Scientist: The surface this antibody Fv covers is a patch of short strands and connecting loops on a pentapeptide repeat-containing protein from Alphaproteobacteria.

The target sequence is: MGRSEIHLPADWSKSAAGPSNRYEGKTFTGRVLLDGASFERCEFKGAVLIYAGGVPPRIANCSFVQTSFEFQDAAGRTLAFLQAMAAPSSGLSAVFKASFARLFGH

The starting Fv is: VH: EVKLDETGGGLVQPGRPMKLSCVASGFESLPNVLNWVRQSPEKGLEWVAQILGSTSKPETYYSDSVKGRFTISRDDSKSSVYLQMNNLRVEDMGIYYCTGEEDDTLYWGQGTSVTVSS VL: DVVMTQTPLSLPVSLGDQASISCRSSQSVVTKFGNTYLRWYLQKPGQSPKVLIYKASNRESGVPDRFSGSGSGTDFTLKISRVEAEDLGVYFCSQDLYPPNTFGGGTKLEIK

Computed backbone of the complex, before any changes:
């Protein structure tokens, strides 16, 4: 049984999106831009959720089925930079580990 | 008009590799969810592999019968999905279909035949 | 993996009969928002499968209204109210909620 459904906490994003791009009770199946949007009680089926580094989305009471994330523009460049830092051959892996030690800590 | 076209099938001996290709046309972009599904008289329709669209690291899923031997991949710039099949077995024989989902619509190709015989 | 069990394997009919085909999943294929990711297909000889029903009960465009899908949770039924010659072939169900997508074993609708 693969991971086909992911449920985020109701207040996952600290920033409220503006009133434009508010979605409620919708099903999304394609490429969905997250920046500046608000999703309440939505379902993502076979979707690619795109974050480009803008205003963080608000996502509450949603479900994710066969859905993946993609980072574009500033977010994509940041991810690529972090990946390069994390590589053992980079000379920066110690800085990376120290800078992001709390990312998954409790 | 939306179309999925499989190629690359044919006769292959057990233990040898084969690569299937599927070209999508009529879509604005290659569907996010792409599958290979095979069909044989003995087993009917059997899902083989799935790939989700992500430019950084596509998520892939495989049936237990092909894990470690088959690799699904995609090239969005060529509107194509591929299935690399290694160490083919007689039980892998069948018609291989490429499928793609857009909204609630599931599109099927015409299929390409794979015969595994010594 | 979610196992899809179809019955019967073969369904002999006379033209004009009602036909009923069952599909059972090993676990629920319904999301908490009520979407049921179950499809029905018809495959005629030499052709790829054609989608008839999506989300358990919605007819695909161009599918005659003599086809209807019903069911919930784990038990699903495809009904054909009046079988015509063009309806003969092998019927499959599938789920696409949980990877890997899985198919039923098929039901051959054939003339008595």
């Amino acid at each position: 049984m693969g991971r086909s459904e992911i449920h985020l906490p109701a207040d996952w994003s600290k920033s409220a999106a503006g009133p434009s791009n508010r979605y409620e009770g919708k099903t999304f199946t394609g490429r969905v831009l997250l920046d500046g949007a608000s999703f309440e009680r939505c379902e993502f089926k076979g979707a690619v959720l795109i974050y480009a580094g803008g205003v963080p989305p608000r996502i509450a009471n949603c479900s994710f089925v066969q859905t993946s994330f993609e980072f574009q523009d500033a977010a994509g460049r940041t991810l690529a930079f972090l990946q390069a830092m994390a590589a053992p051959s980079s000379g920066l892996s110690a800085v990376f580990k120290a800078s992001f030690a709390r990312l998954f800590g409790h | 008009e939306v179309k999925l076209d499989e190629t690359g099938g044919g006769l292959v001996q057990p233990g040898r590799p084969m690569k299937l290709s599927c070209v999508a046309s009529g879509f604005e972009s290659l569907p996010n969810v792409l599958n290979w599904v095979r069909q044989s008289p003995e087993k009917g329709l059997e899902w083989v592999a799935q790939i989700l669209g992500s430019t950084s690291k596509p998520e892939t899923y495989y049936s237990d019968s092909v894990k470690g031997r088959f690799t699904i991949s995609r090239d969005d710039s060529k509107s194509s999905v591929y299935l690399q099949m290694n160490n083919l077995r007689v039980e892998d024989m069948g018609i291989y279909y490429c499928t793609g989902e857009e909204d609630d619509t599931l599109y099927w190709g015409q299929g390409t035949s794979v015969t595994v015989s010594s | 993996d979610v196992v899809m069990t179809q019955t019967p394997l073969s369904l002999p009919v006379s033209l004009g009969d009602q036909a009923s085909i069952s599909c059972r999943s090993s676990q629920s294929v319904v999301t908490k928002f009520g979407n049921t990711y179950l499809r029905w297909y018809l495959q005629k000889p030499g052709q790829s499968p054609k989608v008839l029903i999506y989300k358990a009960s919605n007819r695909e465009s161009g599918v005659p209204d003599r086809f209807s899908g019903s069911g919930s949770g784990t038990d699903f039924t495809l009904k054909i109210s009046r079988v015509e010659a063009e309806d003969l072939g092998v019927y499959f169900c599938s789920q696409d909620l949980y990877p890997p997508n899985t198919f039923g074993g098929g039901t051959k609708l054939e003339i008595k």

How do the two meet?

Colleague: I label binder residues HC or LC for the heavy or light chain, leave target residues unprefixed, and number each chain sequentially. LC T31, LC N35 and LC Y37 hydrogen-bond to E43, while HC E101 and LC D96 form salt bridges with K45. LC L97 rests against V65, and HC L52 against Q66. All structures and outcomes here are computed rather than measured, so it would take experiments to confirm them.

Scientist: Each round makes a replacement in the best design so far, the reference. What happens with LC F33L, in CDR-L1?

Colleague: It is favored by the calculation and becomes the reference. The phenylalanine lies against R41, E43, C62 and S63. With leucine the pose shifts, and the side chain keeps E43 while meeting G25, K26 and C42. A smaller hydrophobic group may let the loop settle more comfortably, though the shift makes the cause hard to isolate.

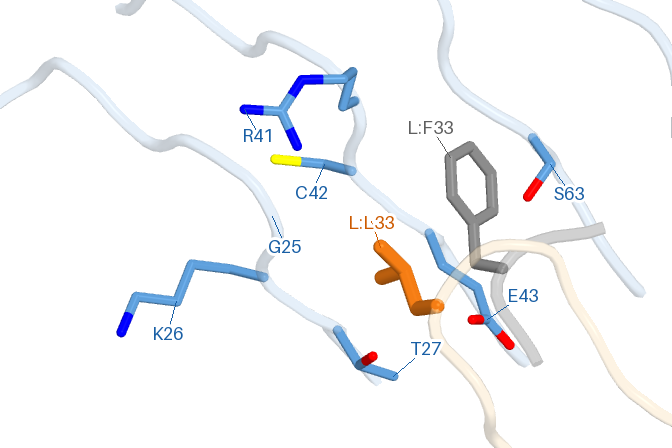
LC F33L is shown with the old side chain in gray, the new one in orange and target residues in blue, including G25, K26, R41 and E43. The close-ups each come from a single predicted structure, whose polar contacts are dashed; the discussion ignores those that don't recur across predictions.

Scientist: What about HC T105V, in CDR-H3?

Colleague: The calculation is indifferent, so the reference stays. Valine swaps a hydroxyl for a methyl group, but neither residue is in lasting contact with the target.

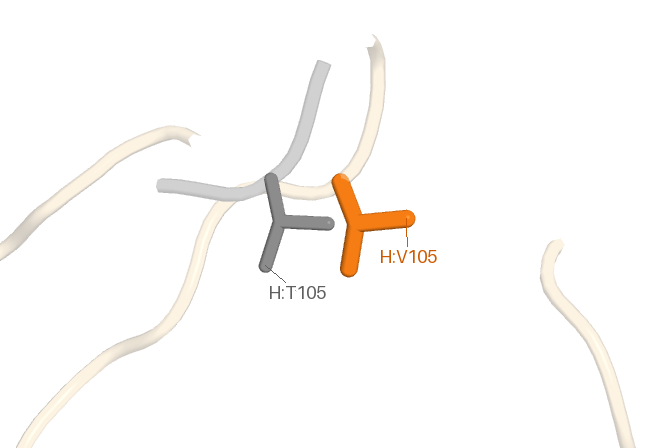
HC T105V is shown with no target residue close enough to draw.

Scientist: How does HC L52I, in CDR-H2, fare?

Colleague: It comes out about level, and leucine is retained. Both isomers lie against Q66, which suggests that either branching pattern supplies enough nonpolar surface.

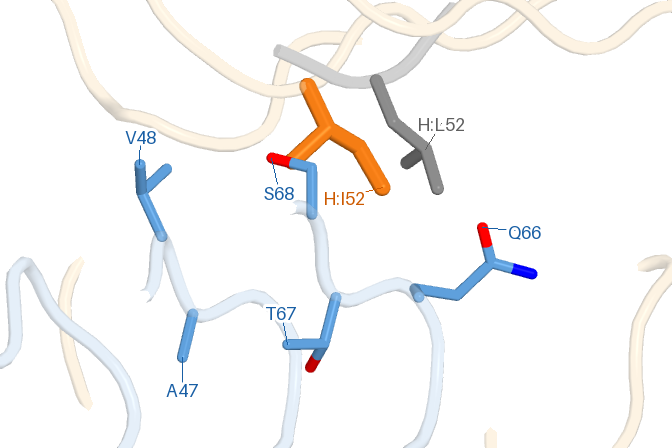
HC L52I appears beside target V48, Q66, T67 and S68.

Scientist: And HC K57L, in the same loop?

Colleague: The calculation strongly favors it, and it joins LC F33L in the reference. Lysine has no stable partner, whereas leucine reaches F71 on a strand and L79 on a helix. Nearby, HC S54 gains hydrogen bonds to S68 and the F69 backbone, plus contact with E70, although HC N32 loses its bond to the A47 backbone. Leucine probably anchors the loop on a hydrophobic patch poorly suited to a charged group, helping those polar contacts form.

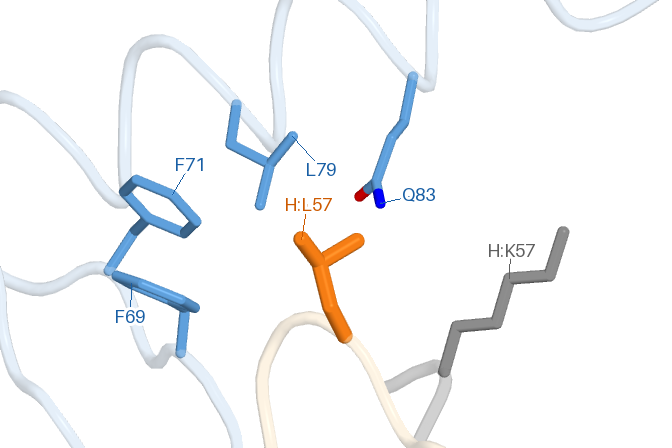
HC K57L is shown near target F69, F71, L79 and Q83, with the old binder laid onto the new pose.

Scientist: What does LC T31V do in CDR-L1?

Colleague: This replacement is disfavored and is dropped. Threonine both touches E43 and hydrogen-bonds to it. Valine has a similar shape and keeps the touch, but offers the carboxylate no hydroxyl, which is the likely cost. HC S54 also loses contact with E70.

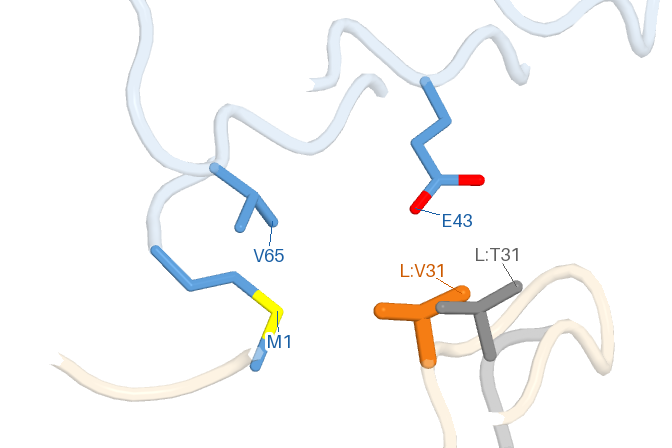
LC T31V is drawn with target M1, E43 and V65.

Scientist: How about LC L97F, in CDR-L3?

Colleague: The calculation disfavors it, so leucine stays. Either side chain meets V65, and the ring finds no additional partner. Across the interface, HC L52 parts from S68, and HC S54 loses its bonds to S68 and F69. The extra bulk may disturb how the heavy chain sits.

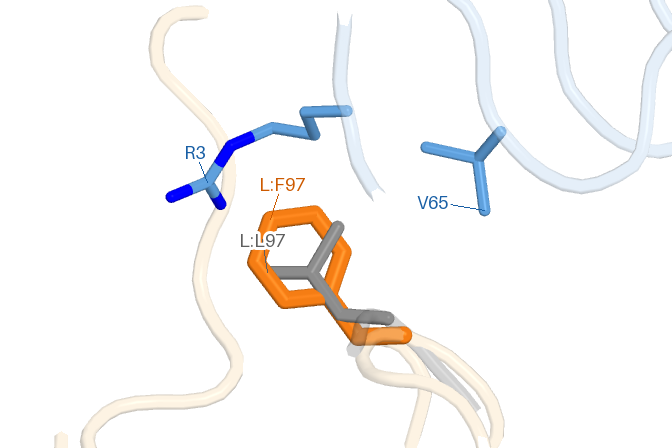
LC L97F appears with target R3 and V65.

Scientist: What comes of HC G53I, in CDR-H2?

Colleague: It is strongly disfavored, and glycine remains. Glycine only grazes V48, S68 and E70, and isoleucine merely brushes the first two. HC S54 loses its S68 bond and E70 contact, and HC V33 leaves Q66, though LC D96 gains a backbone hydrogen bond to K45. The loop plausibly needs glycine's small size or backbone freedom to position the neighboring serine.

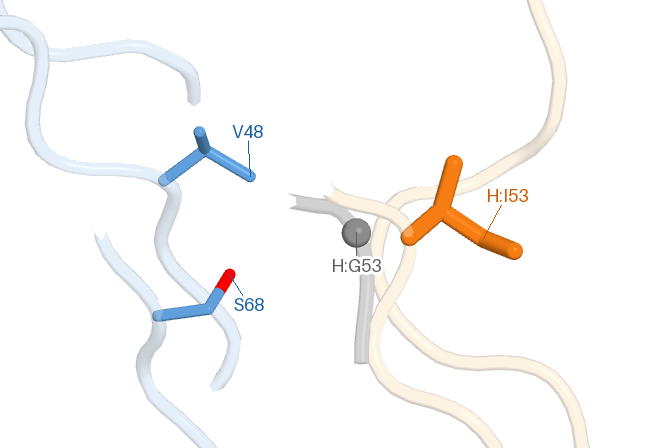
HC G53I is shown beside target V48 and S68.

Scientist: And HC Q50L, at the start of that loop?

Colleague: It is neither favored nor disfavored, leaving the reference as it is. Leucine sits more firmly against Q66 than glutamine does, but that closer contact brings no predicted advantage.

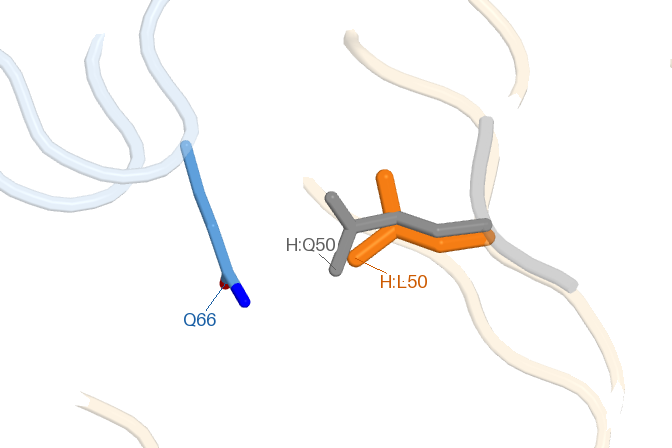
HC Q50L is drawn next to target Q66.

Scientist: Where does LC Y37S, in CDR-L1, land?

Colleague: It is heavily disfavored by the calculation and is not kept. Tyrosine hydrogen-bonds to E43 and lays its ring against both E43 and K45. Serine also has a hydroxyl, but scarcely reaches K45 and loses E43, so the ring's length and surface appear to matter. A new backbone bond from LC L33 to E43 does not compensate, and HC S54 loses its E70 contact.

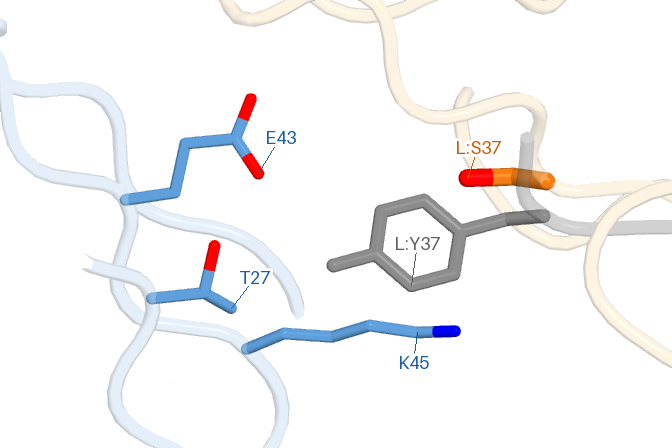
LC Y37S appears with target T27, E43 and K45.

Scientist: What happens with LC P100L, in CDR-L3?

Colleague: The calculation favors it, so it is carried forward with LC F33L + HC K57L. Neither proline nor leucine holds a contact with the target, and elsewhere HC V33 loses contact with Q66. The contacts do not explain the gain. Removing proline's backbone constraint might relax the loop, but that is conjecture.

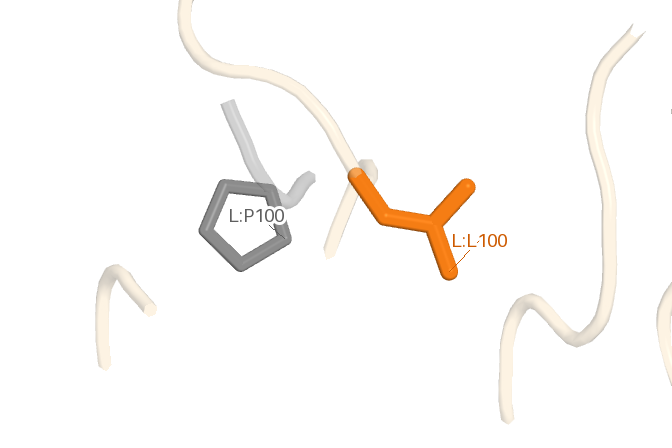
LC P100L is shown without target residues, as none lies near enough.

Scientist: How does LC V29L, in CDR-L1, compare?

Colleague: The prediction is essentially unchanged, and valine stays. Neither side chain engages the target consistently, so the added carbon seems to have little to act on.

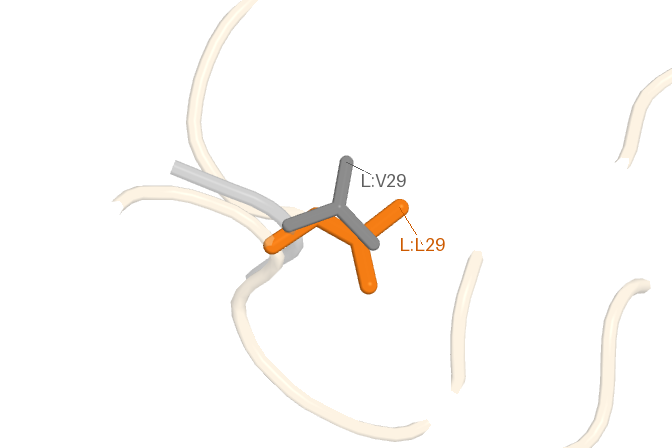
LC V29L is pictured with no target residue within drawing range.

Scientist: What about LC D96E, in CDR-L3?

Colleague: The calculation has no real preference, so aspartate is retained. Aspartate makes a salt bridge with K45 and a backbone hydrogen bond to Q66, and the longer glutamate keeps only the latter. This bridge seems dispensable, perhaps because HC E101 also pairs with K45.

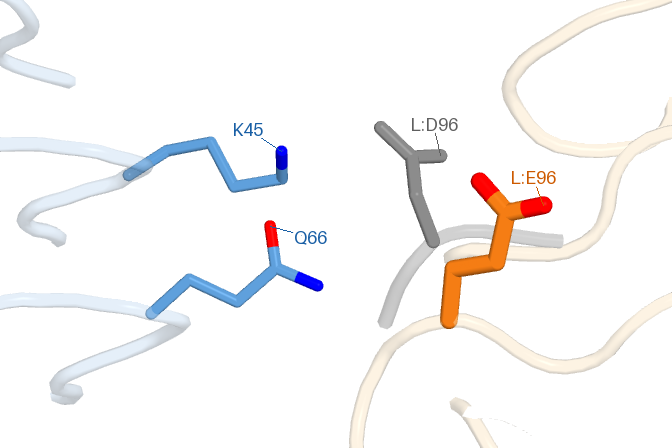
LC D96E is drawn with target K45 and Q66.

Scientist: And HC L52T, in CDR-H2?

Colleague: That is strongly disfavored, and the reference holds. Leucine lies against Q66 and S68, while threonine only skims them, and the pose shifts. HC S54 loses its bonds to S68 and F69, and HC S56 leaves E70. New hydrogen bonds from HC N32 to S68 and the backbones of A47 and Q66 do not make up for this. Since isoleucine is tolerated in the earlier round, the position appears to need hydrophobic bulk more than one exact shape.

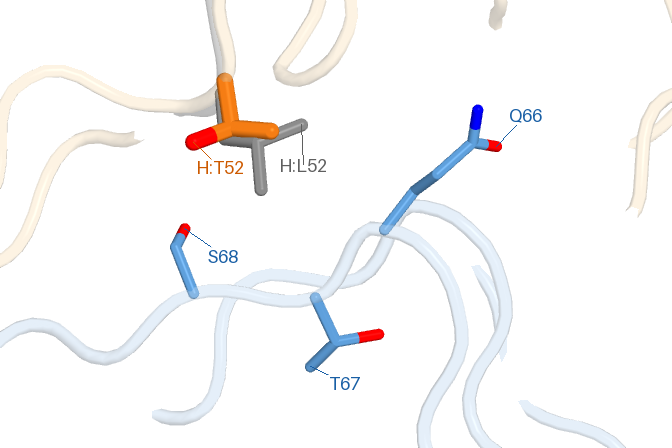
HC L52T appears beside target Q66, T67 and S68.

Scientist: What does HC S54N do in that loop?

Colleague: It is disfavored by the calculation, so serine stays. Serine bonds through its own backbone to S68 and through its hydroxyl to the F69 backbone. Asparagine keeps no regular contact, and the contacts of HC L52 with S68 and HC S56 with E70 also go. The larger amide can form hydrogen bonds, but probably does not fit this close approach to the strand.

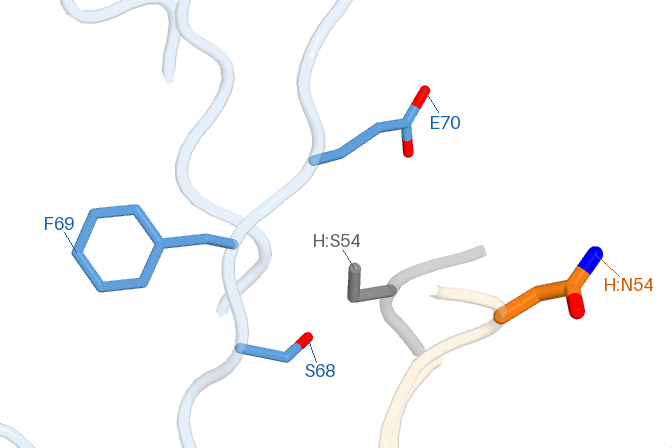
HC S54N is shown with target S68, F69 and E70.

Scientist: How does LC T31Y, in CDR-L1, turn out?

Colleague: The calculation disfavors it by a wide margin, and threonine remains. Tyrosine touches S63 and V65 as well as E43, yet loses the hydrogen bond to E43. HC L52 gains contact with T67, and LC D96 trades its K45 salt bridge for a backbone bond. Taken with the valine result, this suggests that a hydroxyl at the proper distance from E43 matters more than added surface.

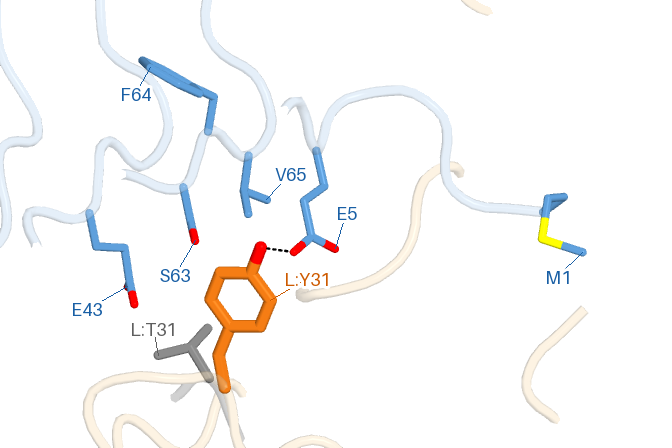
LC T31Y is drawn among target residues including E43, S63, F64 and V65.

Scientist: What about HC V33P, in CDR-H1?

Colleague: It is disfavored and is set aside. Valine rests on G46, whereas proline meets Q66 in a shifted pose. HC G53 gains a backbone bond to S68, but HC L52 loses S68, and HC S54 loses both hydrogen bonds. Proline's rigid ring may reshape this loop enough to displace CDR-H2.

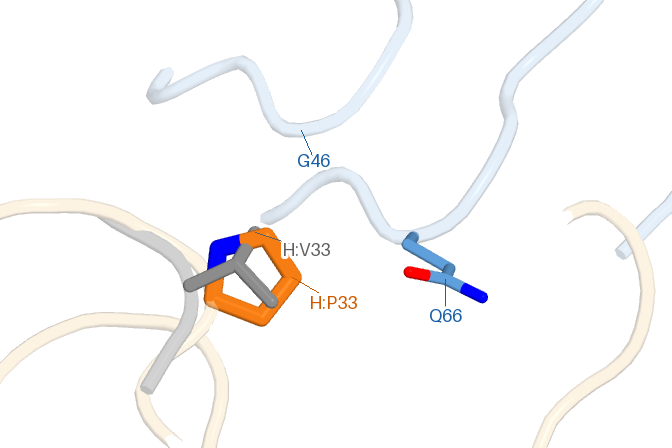
HC V33P appears with target G46 and Q66.

Scientist: And HC L57R, in CDR-H2?

Colleague: The calculation disfavors arginine, so leucine is kept. Leucine sits against F71, while arginine makes only glancing contact with F71 and Q83. Again HC L52 loses S68, and HC S54 loses its bonds to S68 and F69. Both lysine and arginine fare worse than leucine here, consistent with a patch that prefers a nonpolar side chain to a long, positive one.

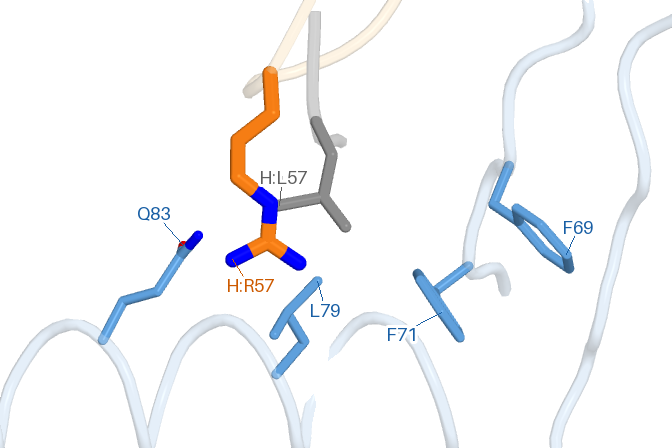
HC L57R is shown near target F69, F71, L79 and Q83.

Scientist: Which design is best overall?

Colleague: It is LC F33L + HC K57L + LC P100L, which the calculation strongly favors over the start, with moderate confidence in the modelled interface.

Its sequence is: VH: EVKLDETGGGLVQPGRPMKLSCVASGFESLPNVLNWVRQSPEKGLEWVAQILGSTSLPETYYSDSVKGRFTISRDDSKSSVYLQMNNLRVEDMGIYYCTGEEDDTLYWGQGTSVTVSS VL: DVVMTQTPLSLPVSLGDQASISCRSSQSVVTKLGNTYLRWYLQKPGQSPKVLIYKASNRESGVPDRFSGSGSGTDFTLKISRVEAEDLGVYFCSQDLYPLNTFGGGTKLEIK

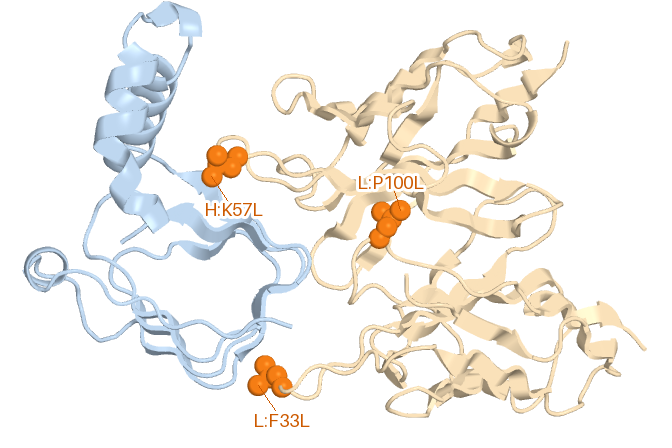
The whole final complex shows the target in pale blue and the binder in pale orange, with side chains that differ from the start as orange spheres.

Scientist: So what does this target want from a binder?

Colleague: Around E43, the predictions favor well-placed hydrogen-bond donors: a short hydroxyl side chain at LC T31 and a long aromatic one at LC Y37, with leucine preferred to phenylalanine at LC position 33. LC N35 also bonds to E43, and HC E101 pairs with K45, though neither is varied here.

Along the stretch from Q66 to F71, they favor a closely fitted CDR-H2, with hydrophobic bulk at HC L52, glycine at HC G53, a small hydrogen-bonding side chain at HC S54 and a nonpolar one at HC L57. They also favor LC L100, for reasons the contacts leave open.

The predictions argue against removing or moving the hydroxyls that reach E43, and against placing a positive charge beside F71. They also discourage phenylalanine at LC position 97 and proline at HC position 33, each of which comes with the loss of the HC S54 hydrogen bonds to S68 and F69.